Stepwise swaps in a minibinder against an N-acetylglutamate synthase

The target was an acetyltransferase, N-acetylglutamate synthase, from Tetrasphaera jenkinsii.

Target sequence: MGESQLFDQRTVAEIGEIVATGALARLGAGHEEIKSMRVAPAARGRGHGRAMLAFLLADADNRGVERLSLETGSMDFFAPARRLYAAAGFTATGRFGSYVEDPNSCFLTRLTARPARP

Starting binder sequence: EFLIIAIRNPGYEDFSEEDRERYDEALDLLFDFLIKQKNIDSKENAEEIAEQFLEKLKENYPELFSPNYEYEVKDAPAPDDDDDDDDGGFEYAR

All structures and binding effects described here were predicted by computation, and none was measured.

Step 1. p.Asp24Phe + p.Ala93Gly. Binder helix residue Asp24 formed a salt bridge with target Lys35. Ala93, in the binder's tail, touched target Ile34 and Leu70 and made backbone hydrogen bonds to Ser36, Met37 and Tyr85. The predicted loss was large, and the starting design remained the parent sequence. No reliable pose emerged, so neither swap could be singled out, although glycine may have loosened the tail.

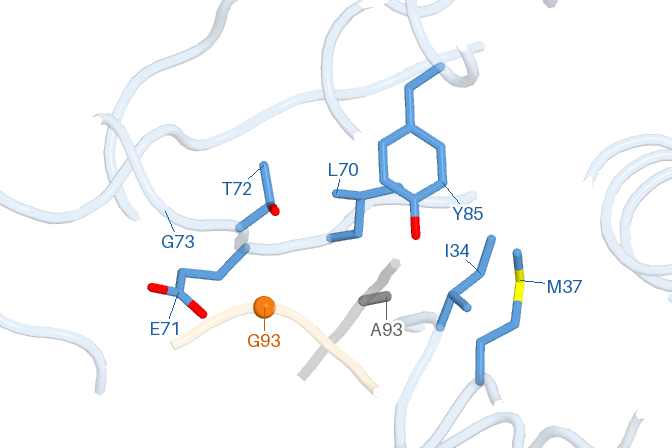
Close-up of p.Ala93Gly near target Ile34, Met37, Leu70 and Tyr85, with the old side chain gray, the new one orange and target residues blue. Only one of the repeated predictions is pictured each time, with dashes for its possible hydrogen bonds; the description keeps to bonds found in a majority of the models.

Step 2. p.Asp24Leu. This swap removed the binder's salt bridge to target Lys35 while leaving the tail alone. Predicted binding was essentially unchanged, and the swap was not kept. Leucine still lay against Lys35, suggesting that the charge pair was dispensable.

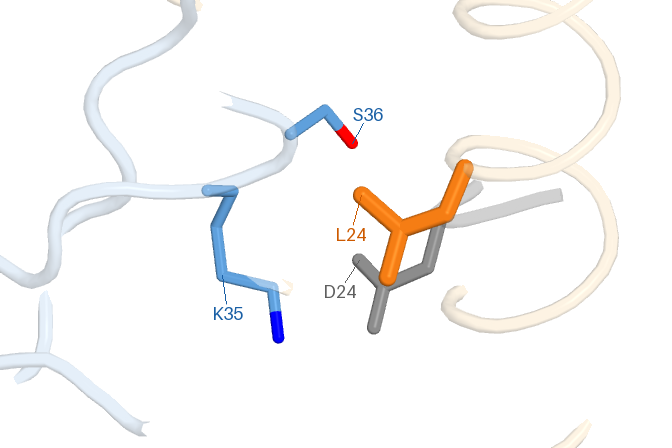
Close-up of p.Asp24Leu with target Lys35 and Ser36.

Step 3. p.Ala6Met. Ala6, in the binder's first strand, touched only target Phe55. Predicted binding was improved, and this design became the parent sequence. Met6 reached target Leu24, Phe55, Leu56 and Asp59. Its long, flexible side chain probably filled a largely hydrophobic space between the target's strand and helix that alanine had left open.

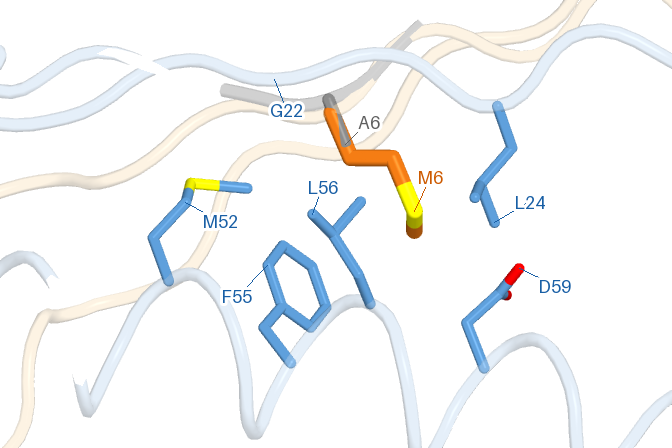
Close-up of p.Ala6Met with target Leu24, Phe55, Leu56 and Asp59.

Step 4. p.Leu27Phe. Binder helix residue Leu27 rested against target Ala23 and Ser36. The swap gave a predicted loss and was dropped. Phenylalanine met the same partners, while binder Asp24 lost its packing against target Lys35. The rigid ring may have disturbed the seating of the helix without covering useful new surface.

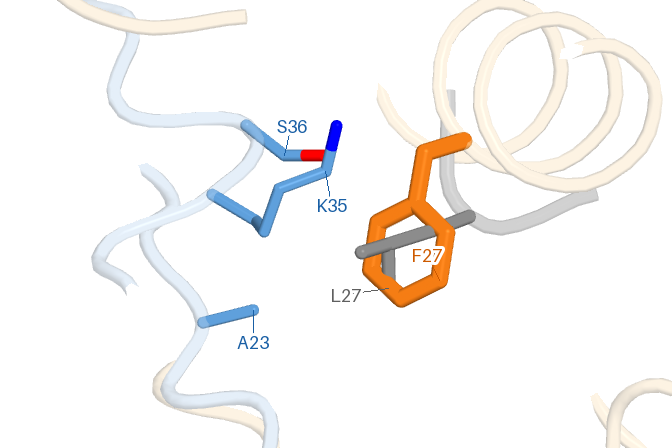
Close-up of p.Leu27Phe with target Ala23, Lys35 and Ser36.

Step 5. p.Asp86Arg + p.Ala93Phe. Binder loop residue Asp86 hydrogen-bonded to the backbone of target Arg46 and Gly47, and Ala93 held the tail against target Ser36 and Met37. Predicted binding was reduced, so the parent sequence stood. Arg86 gave up those bonds and sat near the like charge of target Arg83. Phe93 touched target Ser36, Met37 and Tyr85 but lacked alanine's backbone bonds. Either change could have been responsible.

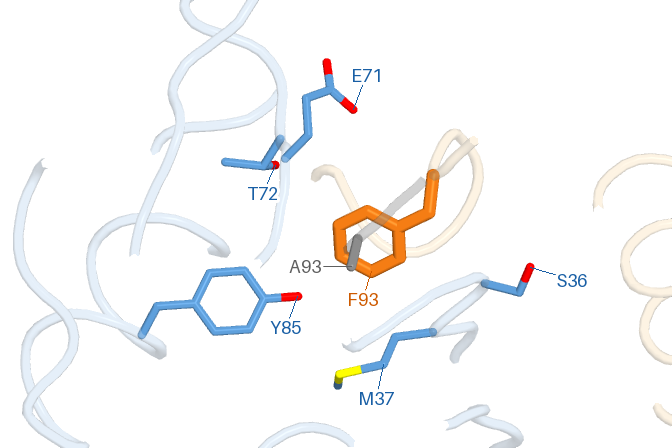
Close-up of p.Ala93Phe with target Ser36, Met37 and Tyr85, the old binder laid onto the new pose.

Step 6. p.Tyr12Met. Tyr12, in the loop after the binder's first strand, contacted target Ala25, Leu27 and Lys35. A predicted loss followed, and the swap was set aside. Methionine retained Ala25 and Lys35 but missed Leu27, and binder Asn9 lost its backbone bond to target Arg26. The loop may have settled less well, though these small changes did not establish a cause.

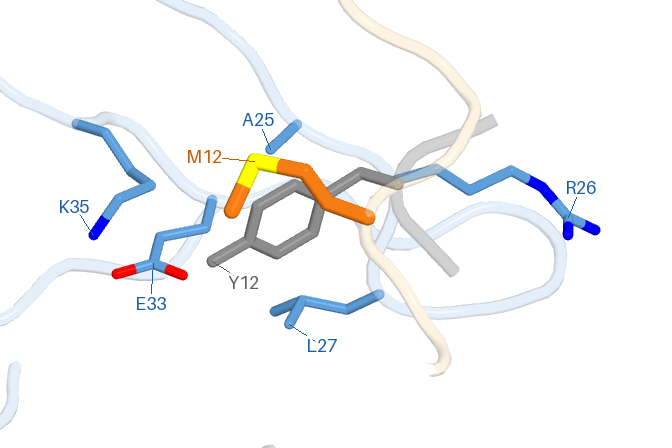
Close-up of p.Tyr12Met with target Ala25, Leu27 and Lys35.

Step 7. p.Leu34Arg. Leu34, on the binder's helix, lay against target Ile18. Predicted binding was sharply reduced, and the parent sequence was retained. Arginine only grazed Ile18, and binder Phe31 lost contact with target Ala23. A charged group probably suited this nonpolar spot poorly and may also have unsettled the binder's own packing.

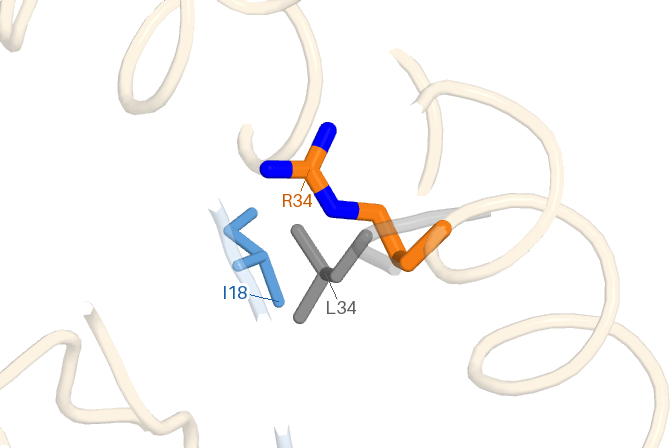
Close-up of p.Leu34Arg with target Ile18.

Step 8. p.Met6Asn. The binder's Met6 nestled among target Leu24, Phe55, Leu56 and Asp59. The result was a large predicted loss, and methionine stayed. The pose shifted: Asn6 hydrogen-bonded to target Thr11, and binder Glu1 and Leu3 lost their backbone pairing with target Glu17. A short polar amide was probably a poor match for the hydrophobic patch, where even alanine had supported the original pose.

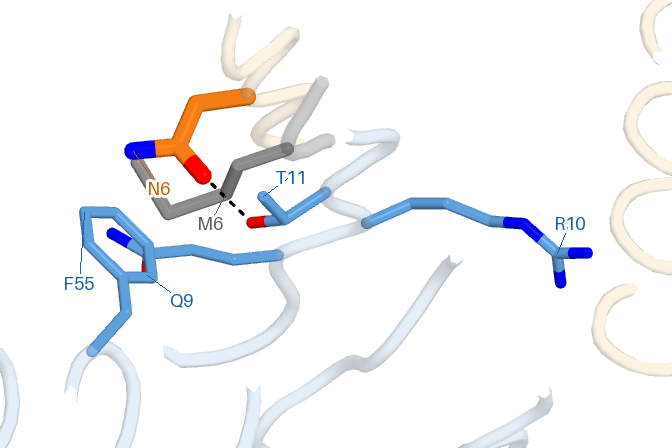
Close-up of p.Met6Asn with target Thr11 and Phe55, the old binder laid onto the new pose.

Step 9. p.Glu17Asp + p.Ala93Lys. Binder helix residue Glu17 touched target Ser98, while Ala93 sat by target Ile34 and Leu70 with its backbone bonded to Ser36 and Met37. Together the swaps reduced predicted binding and were discarded. Asp17 hydrogen-bonded to Ser98, and Lys93 formed a salt bridge with target Glu71. However, alanine's contacts were gone, as was binder Asp86's bond to target Arg46. The new charge pair may not have repaid a displaced tail, but neither swap was tested alone.

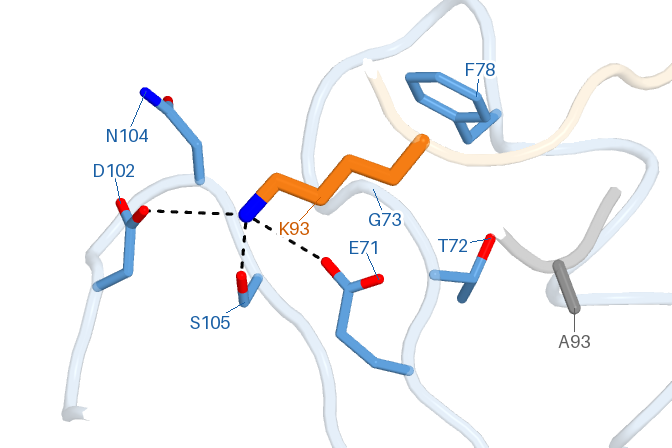
Close-up of p.Ala93Lys with target Glu71, Thr72 and Phe78, the old binder laid onto the new pose.

Step 10. p.Glu1Tyr + p.Arg94Gln. At one end of the binder, Glu1 paired with the backbone of target Glu17. At the other, Arg94 made a salt bridge with target Glu71, touched Phe78 and hydrogen-bonded to the Asn104 backbone. The pair produced a predicted loss and was not kept. Tyr1 held its pairing and added contacts with target Ile15 and Gly16. Gln94 stayed beside Glu71 but lost the salt bridge and the Phe78 and Asn104 contacts, making it the likelier, though unconfirmed, cause.

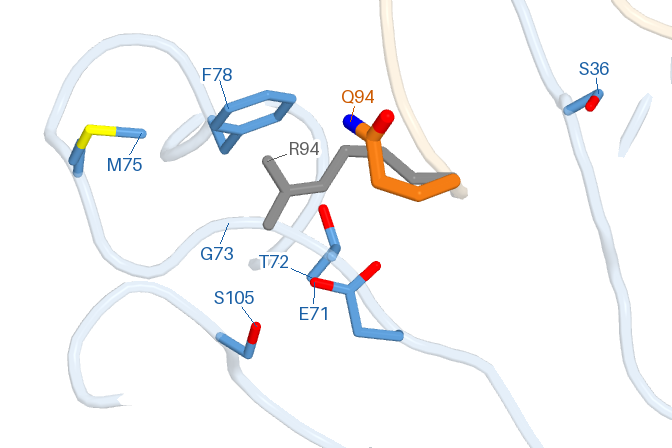
Close-up of p.Arg94Gln with target Ser36, Glu71 and Phe78.

Step 11. p.Asn9Ile. Binder loop residue Asn9 made backbone hydrogen bonds with target Leu24 and Arg26. Predicted binding was reduced, leaving the parent sequence in place. Isoleucine preserved those bonds and added contact with target Ala25, so its own contacts did not explain the loss. Asparagine may simply have suited the loop's shape better.

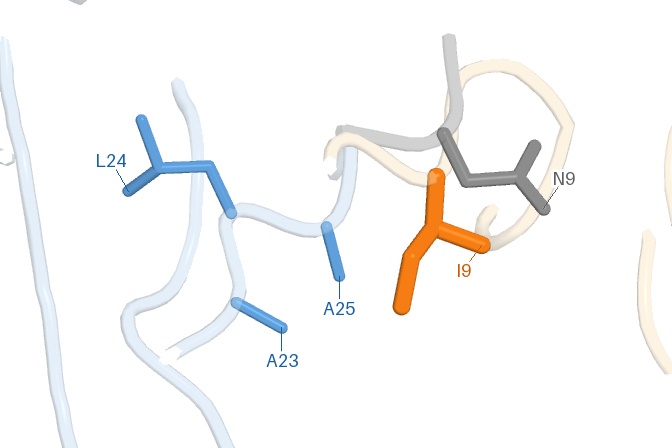
Close-up of p.Asn9Ile with target Ala23, Leu24 and Ala25.

Step 12. p.Tyr92Trp. Tyr92, in the binder's tail, occupied a pocket lined by target Met37, Val39, Gly49, Ala81, Leu84 and Tyr85. This swap brought a predicted loss and was dropped. Tryptophan kept most of those neighbors but lost Tyr85, and binder Asp83 lost its salt bridge to target Arg50. The larger ring probably fitted less well and nudged the preceding loop.

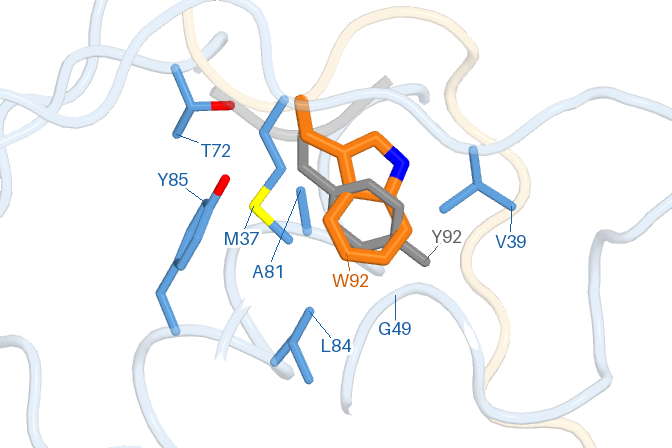
Close-up of p.Tyr92Trp with target Met37, Val39, Ala81, Leu84 and Tyr85.

Step 13. p.Asn39Ile + p.Ala93Met. Binder loop residue Asn39 touched target Ile15, and Ala93 supplied backbone bonds to target Ser36, Met37 and Tyr85. Predicted binding was reduced, and neither swap was carried forward. Ile39 bonded to the backbone of target Gly16 and touched Ile18. Met93 contacted target Ile34, Lys35, Ser36 and Leu70, but the backbone bonds disappeared. Extra bulk may again have displaced the tail, although the two effects could not be separated.

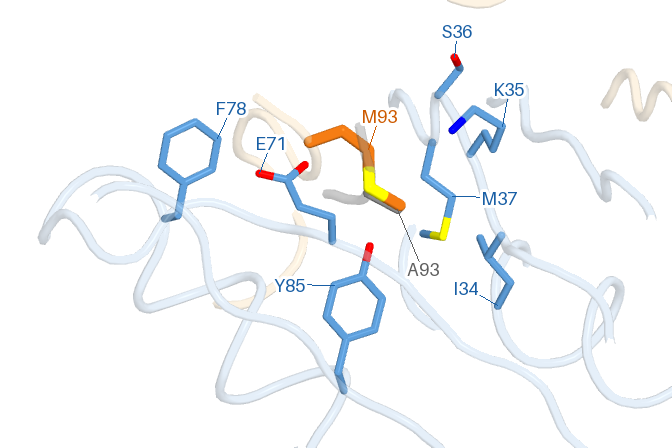
Close-up of p.Ala93Met with target Ile34, Lys35, Ser36 and Met37.

Step 14. p.Asp24Ser + p.Asp32Glu. On the binder's helix, Asp24 paired with the charge of target Lys35, and Asp32 only brushed target Arg38. Predicted binding was about unchanged, so the parent sequence stayed. Ser24 hydrogen-bonded to Lys35, while Glu32 found no lasting partner. As in step 2, the salt bridge at position 24 appeared optional.

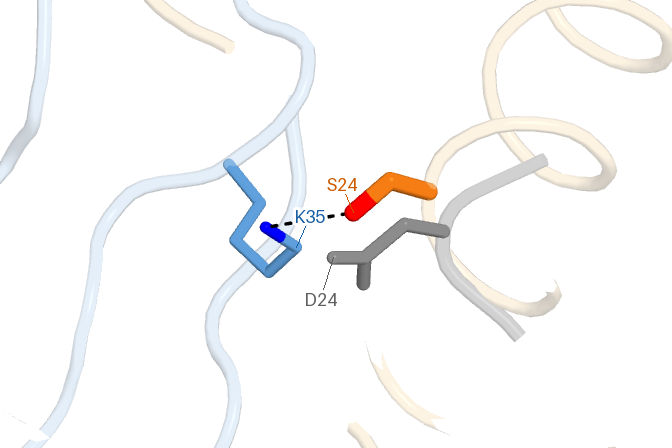
Close-up of p.Asp24Ser with target Lys35.

Step 15. p.Tyr12Glu + p.Tyr23Phe. Binder Tyr12 lay against target Ala25, Leu27 and Lys35, whereas Tyr23, on the helix, had no consistent target contact. The pair yielded a predicted gain and became the parent sequence. Glu12 only skimmed target Arg26, Phe23 now leaned on Lys35, and binder Arg20 reached target Tyr99. Phenylalanine may have taken over covering the lysine's hydrocarbon stem, but neither swap could be credited alone. Tyrosine at position 12 was evidently not essential in this combination.

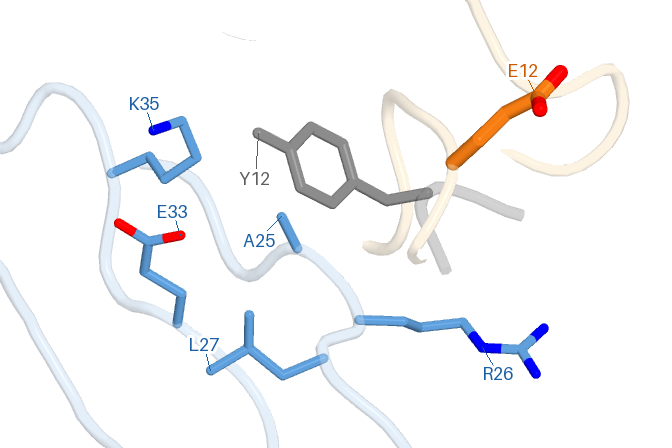
Close-up of p.Tyr12Glu with target Ala25, Arg26, Leu27 and Lys35.

Step 16. p.Asn9Gln + p.Ala93Ile. Binder Asn9 bonded to the backbone of target Leu24 and touched Arg26, while Ala93 still held its place by target Ile34, Ser36, Met37, Leu70 and Tyr85. Predicted binding was greatly reduced, and both swaps were dropped. Gln9 made backbone bonds with Leu24 and Arg26. Ile93 merely touched Ser36, and binder Asp86 lost its bonds to target Arg46 and Gly47. The branched side chain may have pried the tail loose, though Gln9 could also have contributed.

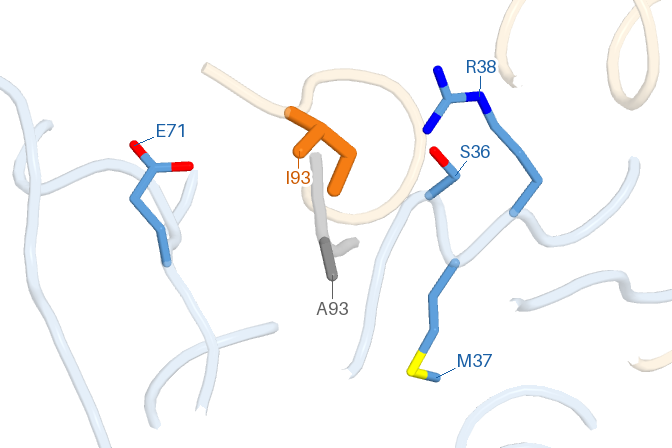
Close-up of p.Ala93Ile with target Ser36, Met37, Arg38 and Glu71, the old binder laid onto the new pose.

Step 17. p.Leu3Tyr. Leu3, in the binder's first strand, paired with the backbone of target Glu17 and Val19 and touched Ile18. Predicted binding was effectively unchanged, and the swap was not adopted. Tyrosine reproduced these contacts, suggesting that the position worked mainly through its backbone and had room for a ring.

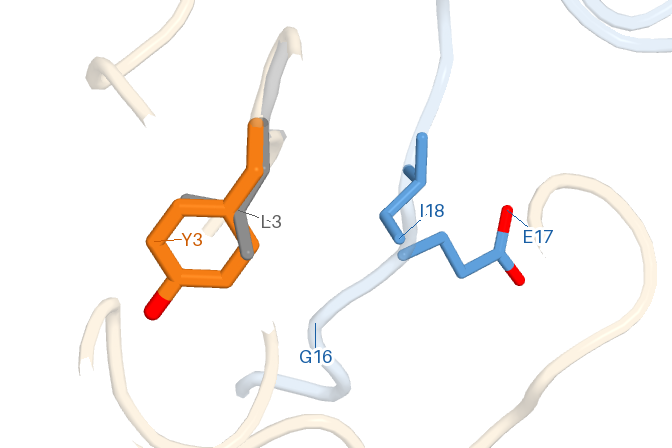
Close-up of p.Leu3Tyr with target Gly16, Glu17 and Ile18.

The best design came from step 15 and carried p.Ala6Met + p.Tyr12Glu + p.Tyr23Phe. Its interface was modelled with confidence, and its predicted binding was greatly improved over the start.

Final binder sequence: EFLIIMIRNPGEEDFSEEDRERFDEALDLLFDFLIKQKNIDSKENAEEIAEQFLEKLKENYPELFSPNYEYEVKDAPAPDDDDDDDDGGFEYAR

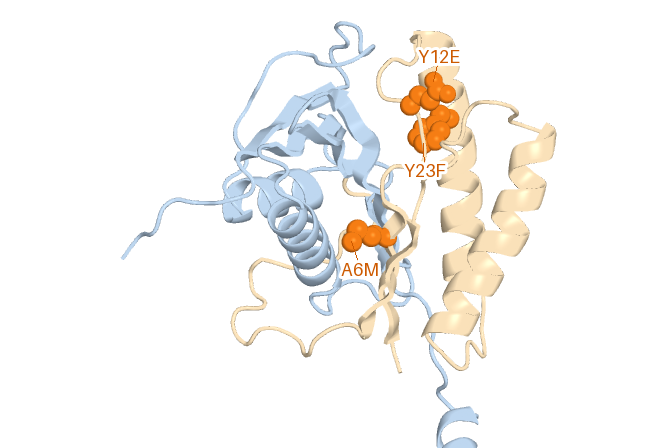
The whole final complex, with the target pale blue, the binder pale orange and the side chains that differ from the start as orange spheres.

Overall, the predictions favored a binder whose first strand paired with the target backbone from Glu17 to Leu24. Binder position 6 did best with a long hydrophobic side chain, methionine, against target Phe55 and Leu56, and asparagine was preferred in the loop at position 9. On the binder's helix, leucine was favored at 27 and at 34, the latter facing target Ile18. Glu12 and Phe23 were favored as a pair, while positions 3 and 24 tolerated some variety.

In the binder's tail, the predictions favored Tyr92 in the pocket around target Met37 and Tyr85, followed by a small Ala93 with its backbone bonds intact. They also supported keeping acidic Asp86 by the target's Arg46 and Gly47 backbone and basic Arg94 by target Glu71. The evidence for positions 86, 93 and 94 came only from paired swaps, although every design that replaced Ala93 showed a predicted loss. The changes to avoid, by these predictions, were a short polar residue at 6, a positive charge at 34, larger rings at 27 or 92, and added bulk that cost the tail its backbone pairing.